# Reshaping a minibinder against a DUF3168 protein

The target, a DUF3168 domain-containing protein from Alphaproteobacteria: MSVAVALQKAVFDALRADPAVSGLIAGRVYDRVPADSQGNVTATFPYVSFGPYDFVSDDAECIDAGEHTLQVDVWSRAVGRVEAKQVTDAVRLALHSHEADLGVYALVEMRVDFTQVIGDPDGLTSHGIVRIVAMIEEPA

The starting binder, 68 residues long: RPSKADIEAFLDRLYERLFRRLEEDFYRYRRDNQGDNPDDARRFFREQYEKYARAYERLRARLYARLQ

Folding the sequences together gives this model.
């Protein structure tokens, strides 16, 4: 299992296990958001999906313990932005300082370094962004 | 492969980094929970300290095991 896959799985499991997150979105955490043949989202709102992933190594170190960035996206179609803010905050609290077993990799720290709630161009959807930074040691 | 000196230098930097994270976590907690009783604040600090301590010790053990 790659480190990127292990990190995403740990975040997936954390969000599904957290009572505050589950109370708002049930188990609706998606890698591939349900959609019809025309690409229209068929998922029940609110839900969470995985966004961009990035890795930045510290090439000056002999120890491979770089920072991995993973975005989690919150989607809401409630009137206004309150629901998106509530889910975004619950996701932040569930993931900041989260401890997880990454198998052969060691999670040193996970932190939420950025959140934002914005409106989508469609005028109907609110979008919460939660950016996670995880320092992970990878054995050679 | 890293030398003992490389591991020790990394662990020194890691210790400083994790200590700063603990201070940031506690500062944020106090800012967001003004009016909480002191026992809740002490419990939060202890819990965060233990998380960072576990992470540090686990990584230290992993790295020293590779010197063998």
């Amino acid at each position: 299992m790659s480190v990127a896959v292990a990190l995403q799985k740990a975040v997936f499991d954390a969000l599904r296990a957290d009572p505050a997150v589950s109370g708002l979105i049930a188990g609706r955490v998606y890698d591939r958001v349900p959609a019809d043949s025309q690409g229209n989202v068929t998922a029940t709102f609110p839900y969470v999906s995985f966004g961009p992933y990035d890795f930045v190594s510290d090439d000056a170190e002999c120890i491979d313990a770089g920072e991995h960035t993973l975005q989690v996206d919150v989607w809401s179609r409630a009137v206004g932005r309150v629901e998106a803010k509530q889910v975004t905050d619950a996701v932040r609290l569930a993931l900041h300082s989260h401890e997880a077993d990454l198998g052969v990799y060691a999670l040193v720290e996970m932190r939420v370094d950025f959140t934002q709630v914005i409106g989508d161009p469609d005028g109907l959807t609110s979008h919460g962004i939660v950016r996670i930074v995880a320092m992970i040691e990878e054995p050679a | 492969r890293p030398s003992k000196a490389d591991i020790e230098a990394f662990l020194d930097r890691l210790y400083e980094r994790l200590f700063r994270r603990l201070e940031e976590d506690f500062y944020r907690y106090r800012r967001d929970n003004q009016g909480d009783n002191p026992d809740d604040a002490r419990r939060f600090f202890r819990e965060q300290y233990e998380k960072y301590a576990r992470a540090y010790e686990r990584l230290r053990a992993r790295l020293y095991a590779r010197l063998q």

The site is a patch of target strands, including Val108, Glu109, Arg111, Met135 and Glu137, bordered by loops around Ile63 and Ser97. Two binder helices lie against it. All structures and binding effects here are computed, not measured. Each round alters the running best, at first the starting binder, and its replacements are kept only if the prediction improves.

## Round 1: R17M + R62S

What happens when each helix gives up an arginine? Computed binding goes down sharply. Binder Met17 still rests on target Met135 but loses the salt bridges to Glu67 and Glu109. Binder Ser62 drops the arginine's contacts with target Val104, Ala106 and Glu137. The lost charge pairs are a likely cause.

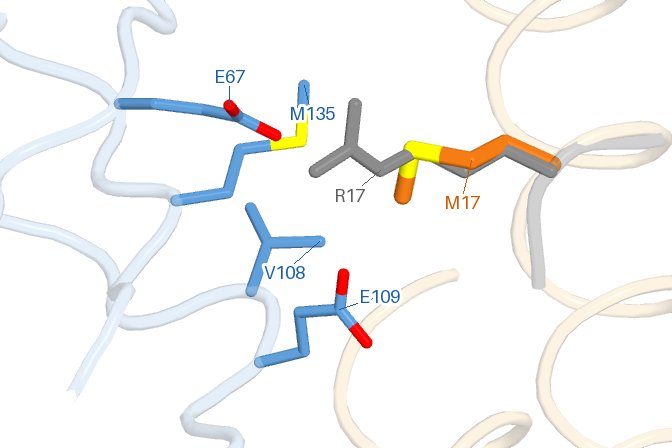
R17M beside target Glu67, Glu109 and Met135, with the old side chain gray, the new one orange and target residues blue. The close-ups each come from a single predicted structure, whose polar contacts are dashed; a bond that most other predictions lack is treated as absent in the text.

## Round 2: R13L + R21E

How do leucine and glutamate fare on the first helix? Predicted affinity falls. Binder Leu13 cannot keep the salt bridge to target Glu61. Binder Glu21 pairs with target Arg111 but crowds the like-charged Glu109, apparently exchanging one repulsion for another.

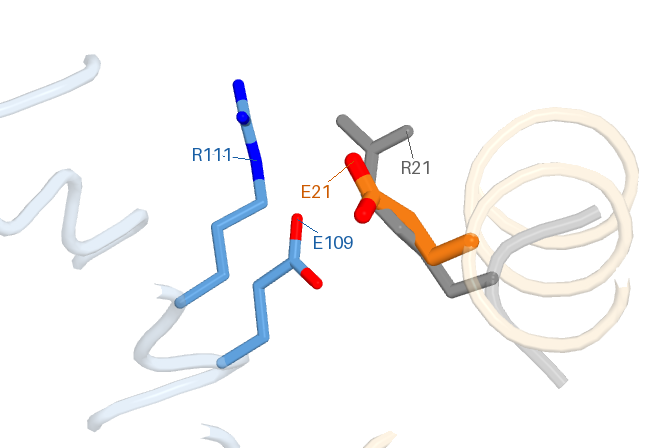
R21E with target Glu109 and Arg111.

## Round 3: R13K + R21H + Q48S + R62S

What do these polar replacements add up to? Computed binding hardly moves, so none is kept. Binder Lys13 preserves the bridge to target Glu61, and His21 hydrogen-bonds to target Glu109. Both new serines lose their target contacts, while binder Glu24 and Asp25 gain bridges to target Arg111. Gains may be offsetting losses.

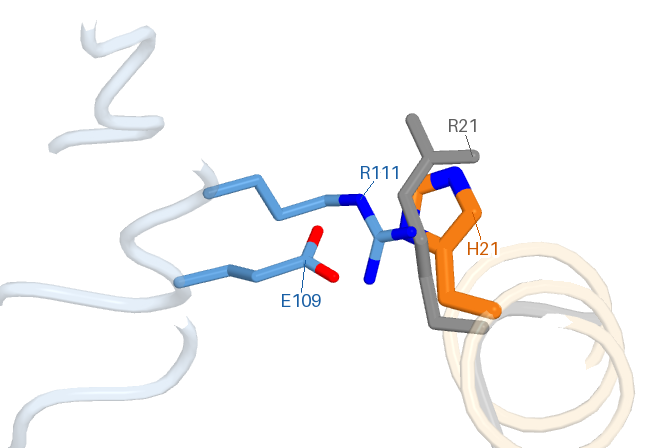
R21H with target Glu109 and Arg111.

## Round 4: R1G + R21H

And histidine at 21 with glycine at the N-terminus? Predicted affinity rises, giving a new running best. Binder His21 lies against target Glu109 and Arg111, hydrogen-bonding to the former. Being mostly neutral, it plausibly suits this mixed-charge spot better than arginine, which sat near a like charge. Position 1 makes no lasting contact either way, though its contribution cannot be excluded.

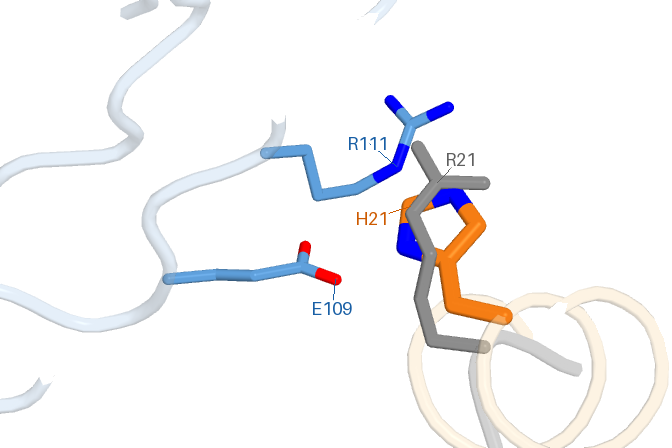
R21H alongside target Glu109 and Arg111.

## Round 5: R17M + Q48V + R62S + R66Q

Can neutral side chains stand in for three arginines and a glutamine? The set is predicted to weaken binding greatly. Binder Met17 again forfeits its salt bridges, and Val48 loses the hydrogen bond to target Ser97. Binder Ser62 and Gln66 hydrogen-bond to target Glu137, probably a poor substitute for charge pairing.

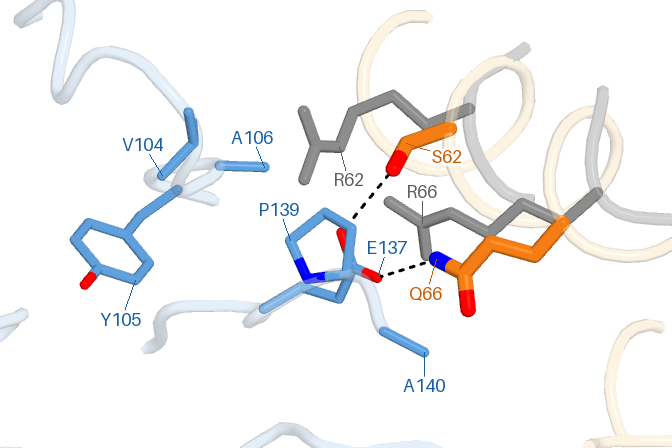
R62S + R66Q with target Val104, Ala106, Glu137 and Pro139.

## Round 6: R13Q + Y52K + A55F + R62K

What follows from one replacement on the first helix and three on the second? Computed binding goes far down. Binder Gln13 loses target Glu61, while Lys62 keeps its bridge to target Glu137. Binder Lys52 pairs with target Glu109 but approaches Arg111, and Phe55 presses on target Glu99, Val108 and Glu109. Binder Arg17 loses its Glu109 bridge, perhaps displaced by these newcomers.

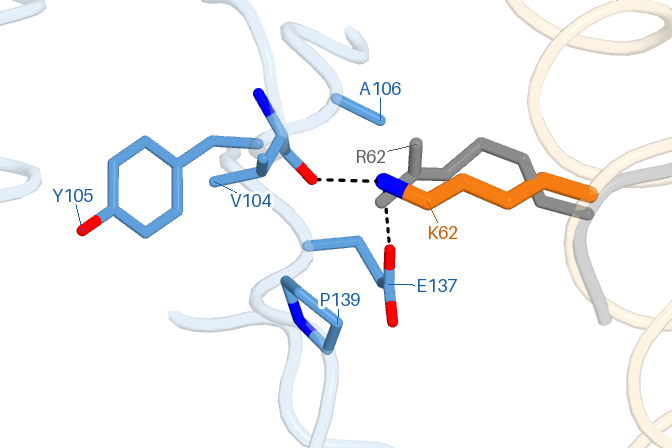
R62K with target Val104, Ala106 and Glu137.

## Round 7: F10N + L14N

What if two hydrophobic residues on the first helix turn polar? Predicted affinity falls steeply. Binder Phe10 covered target Ile63, Ala65 and Met135, and Leu14 covered Val108 and Met135. The asparagines only graze this surface, which suggests that it needs nonpolar cover.

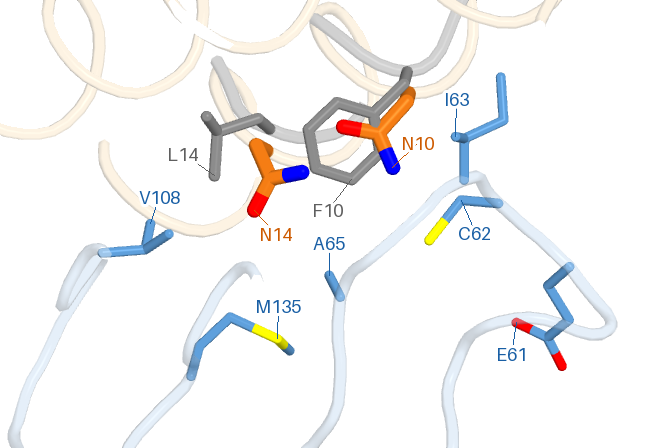
F10N + L14N with target Ile63, Ala65, Val108 and Met135.

## Round 8: P2L + R13Y + R17E + R28L

How does the binder respond to replacing a proline and three arginines? Computed binding goes down. Binder Leu2 sits on target Ile63 as proline did, but Tyr13 loses the bridge to target Glu61 and Leu28 leaves target Arg92. Binder Glu17 holds no contact, as expected of an acid facing target Glu67 and Glu109.

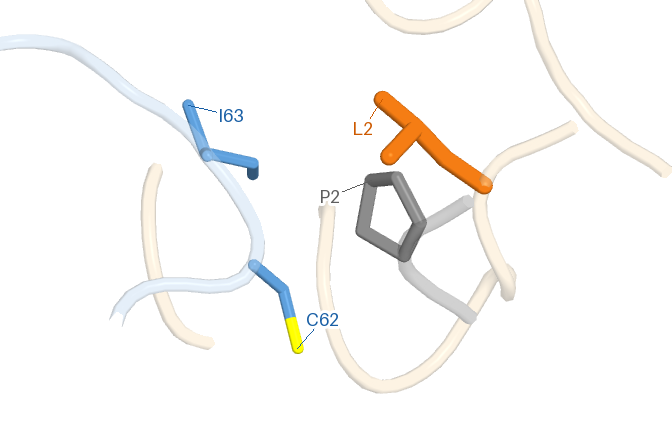
P2L with target Cys62 and Ile63.

## Round 9: P2T + F10I + R58F + R66Y

What comes of moving the aromatic rings to new positions? These replacements are predicted to weaken binding markedly. Binder Thr2 and Ile10 merely brush the target, so hydrophobicity alone seems insufficient at 10. Binder Phe58 meets target Ala106 but loses the hydrogen bond to Leu107's backbone, and Tyr66 trades the salt bridge with target Glu137 for a hydrogen bond.

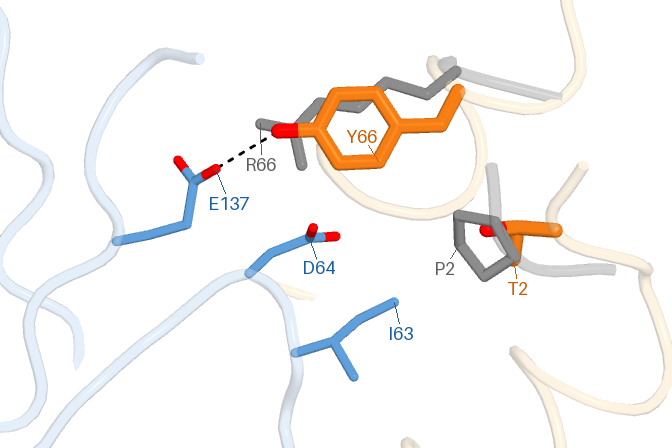
R66Y + P2T with target Ile63, Asp64 and Glu137, the old binder overlaid on the new pose.

## Round 10: D6Q + L14V + K51Y + A55G

What does a tyrosine at 51 do in this company? Computed binding goes up, and all four replacements enter the running best. Binder Lys51 touched target Ser97 and Glu99; Tyr51 spreads over Ser97, His98, Glu99 and Glu109 and hydrogen-bonds to the backbones of His98 and Met110. That broader fit is the likeliest explanation, though it is not isolated. Binder Val14 stays on target Met135, Gln6 and Gly55 make only light contact, and Arg13 switches from target Glu61 to Asp58.

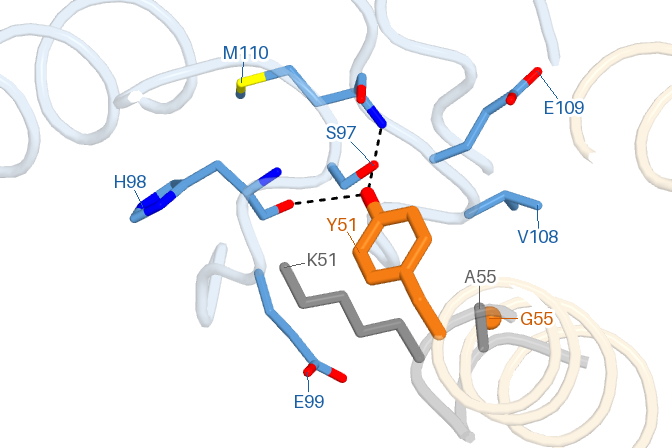
K51Y + A55G with target Ser97, His98, Glu99, Val108, Glu109 and Met110.

## Round 11: Q6V + Y52P

What about valine at 6 and proline at 52? Predicted affinity falls a long way. Binder Val6 settles on target Glu61 and Pro52 still touches target Glu109, but binder Arg17 and His21 lose their bonds to that glutamate. Proline lacks the backbone hydrogen a helix needs and may distort the second helix.

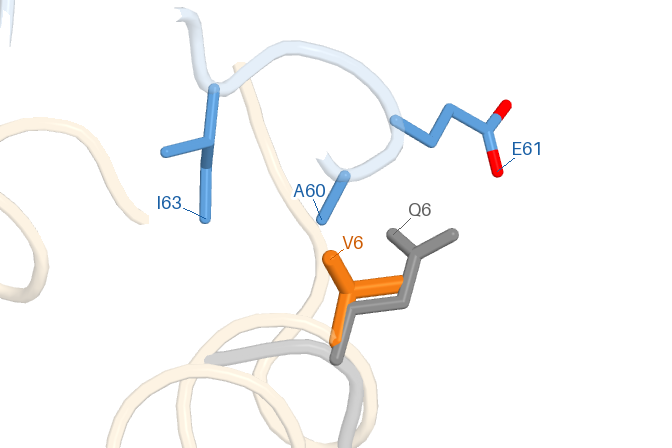
Q6V with target Ala60, Glu61 and Ile63.

## Round 12: V14R + E24Q + Y51R + R62Q

How does redistributing the charges play out? Computed binding goes down heavily. Binder Arg14 bridges to target Asp58 as Arg13 lets go, and Gln24 hydrogen-bonds to target Arg111. Binder Arg51 retains only target Glu99 from the tyrosine's network, and Gln62 lacks the salt bridge to target Glu137. These losses apparently outweigh the new bonds.

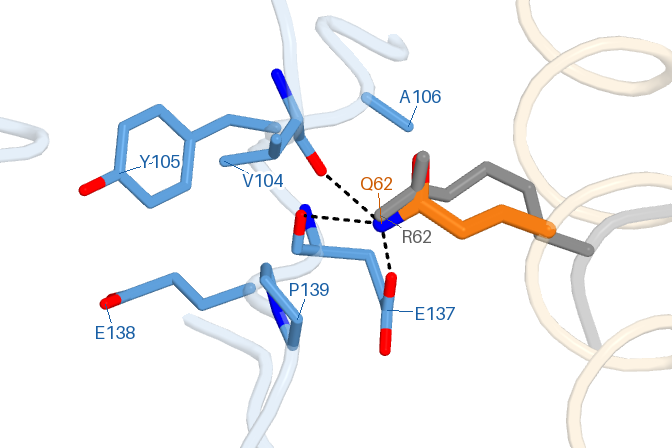
R62Q with target Val104, Ala106 and Glu137.

## Round 13: D32E + E50D

Does the length of these acidic side chains matter? Predicted affinity stays about level, and the running best stands. Binder Glu32 just skims target Arg92, while position 50 stays clear of the target, consistent with both being peripheral.

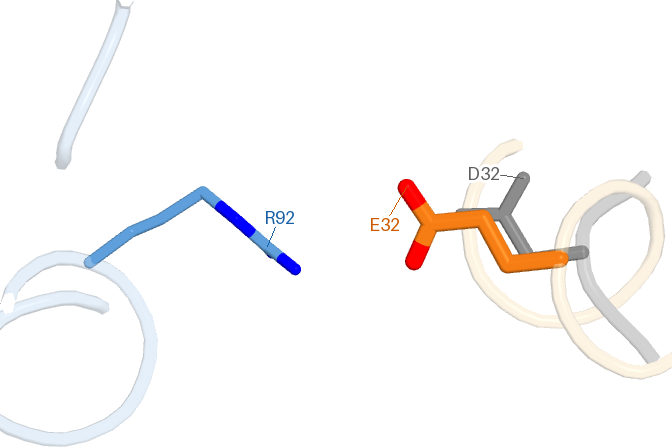
D32E with target Arg92.

## Round 14: G1M + R17H + R28Y + G55T

What happens when both these glycines grow and two arginines become rings? The combination is predicted to weaken binding. Binder His17 keeps target Met135 but loses both salt bridges, Tyr28 leaves target Arg92, and Met1 changes little. Binder Thr55 gains a hydrogen bond to target Val108's backbone, yet Tyr51 loses its bond to target His98, possibly through crowding.

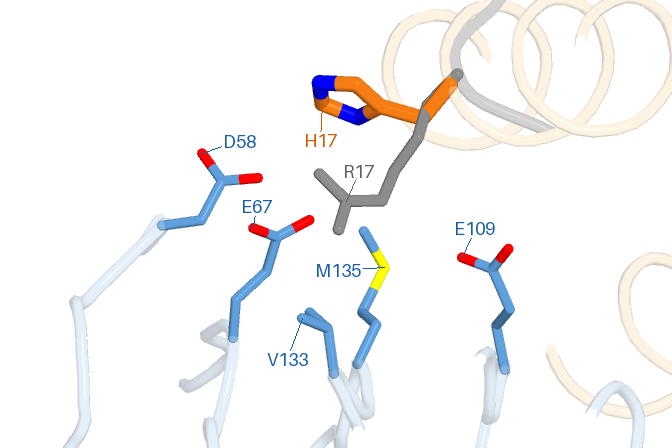
R17H with target Glu67, Glu109 and Met135.

## Round 15: D32E + Q48K

What does lysine at 48 bring, paired with glutamate at 32? Computed binding is essentially unchanged, so neither is kept. Binder Lys48 hydrogen-bonds to target Ser97 as glutamine did, and Glu32 finds no steady partner. Binder Arg17 swaps target Glu109 for Asp58, staying paired with acids.

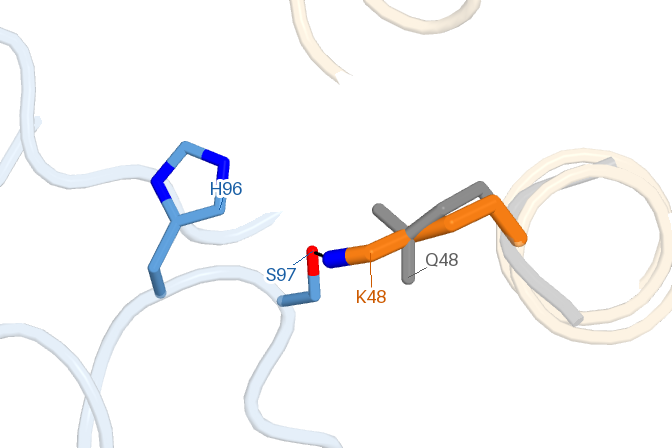
Q48K with target His96 and Ser97.

## Round 16: I7V + A9D

How sensitive is the start of the first helix to these replacements? Predicted affinity holds roughly steady, leaving the running best in place. Binder Val7 brushes target Ile63 as isoleucine did, and Asp9 has no steady contact, so little seems to depend on either.

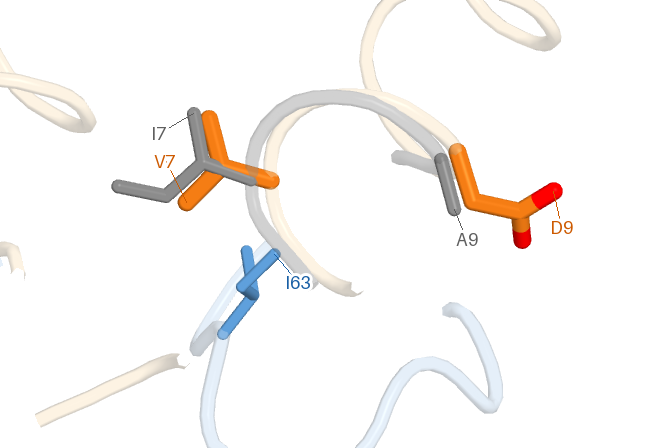
I7V + A9D with target Ile63.

## Round 17: Y51F + Y52D + R54G + R62Q

What results from four replacements along the second helix? Computed binding goes down drastically. No reliable bound structure emerges, so new contacts cannot explain it. Chemically, the binder loses Tyr51's hydroxyl and the arginines that paired with target Glu99 and Glu137, and gains an acid where Tyr52 met target Glu109.

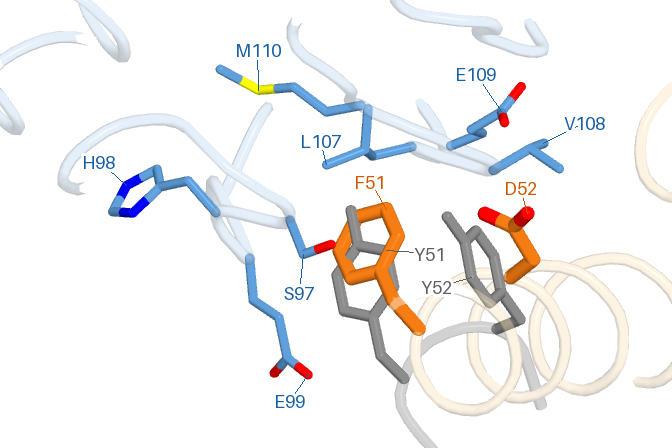
Y51F + Y52D with target Ser97, His98, Glu99, Glu109 and Met110.

## Round 18: F10S + R54F + R58F + R66E

What if serine takes position 10 while three arginines change? Predicted affinity falls sharply. Binder Ser10 touches only target Ile63. Binder Phe54 and Phe58 give up salt bridges to target Glu99, and Glu66 sets a negative charge beside target Glu137. Each could contribute.

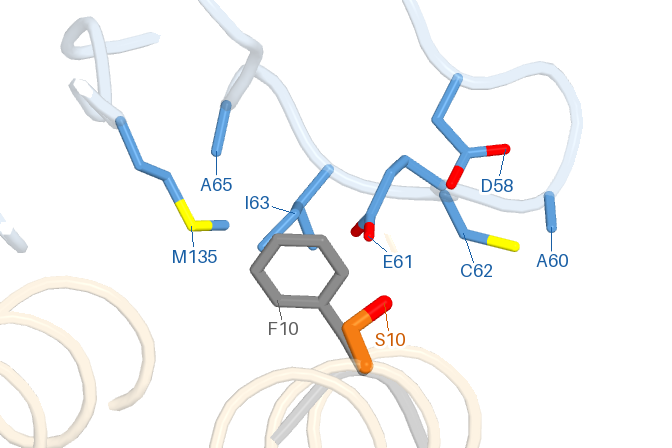
F10S with target Ala60, Ile63, Ala65 and Met135.

## Round 19: R13W + G55K

How does the interface take tryptophan at 13 and lysine at 55? The pair is predicted to weaken binding substantially. Binder Trp13 lies on target Asp58 and Met135 without arginine's salt bridge, and Lys55 reaches target Leu107's backbone and Val108. Binder Val14 loses target Met135 and Arg17 loses Glu109, suggesting that the added bulk disturbs the fit.

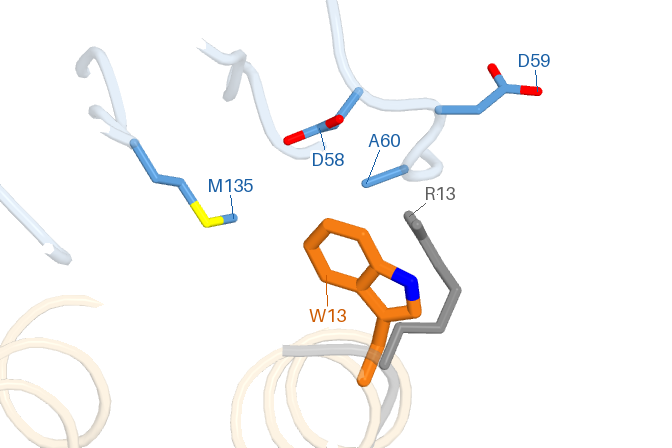
R13W with target Asp58, Ala60 and Met135.

## What the predictions favor

The best design comes from round 10 and carries R1G + D6Q + L14V + R21H + K51Y + A55G. Its modelled interface is confident, and its predicted affinity is far above the starting binder's.

Its sequence: GPSKAQIEAFLDRVYERLFRHLEEDFYRYRRDNQGDNPDDARRFFREQYEYYARGYERLRARLYARLQ

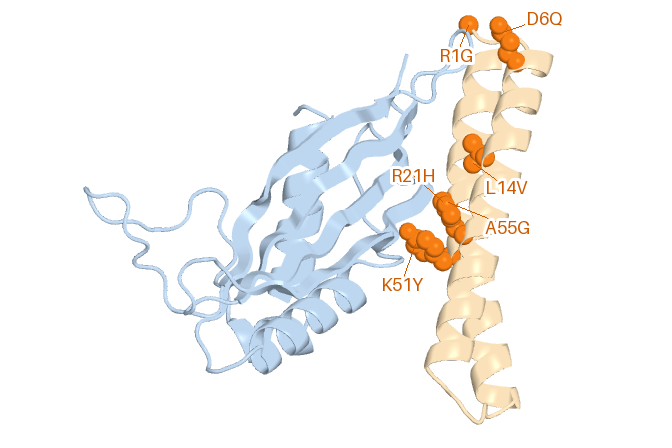
The whole final complex, target in pale blue and binder in pale orange, with side chains that differ from the start as orange spheres.

Since every round combines replacements, preferences at single positions are inferences. The predictions favor nonpolar cover for target Ile63, Ala65 and Met135, with phenylalanine at binder position 10 and valine or leucine at 14. They also favor positive charges facing the target's acids: binder Arg17 at Glu67 and Glu109, arginine or lysine at 13 near Asp58 or Glu61, Arg54 and Arg58 at Glu99, and Arg62 and Arg66 at Glu137. The case for Arg62 is less clear, since one design loses it with no net predicted cost.

Histidine at binder position 21 appears to suit the target's Glu109 and Arg111 pair. Binder Tyr51 supplies packing and hydrogen bonds along the target's Ser97 loop, best accompanied by Tyr52 and a small residue at 55. Binder positions 7, 9, 32, 48 and 50 seem to allow some variation.

The models argue against shrinking binder Phe10, removing the charge at 13 or 17, placing acids beside target glutamates, adding bulk at 55, or putting proline within the second helix.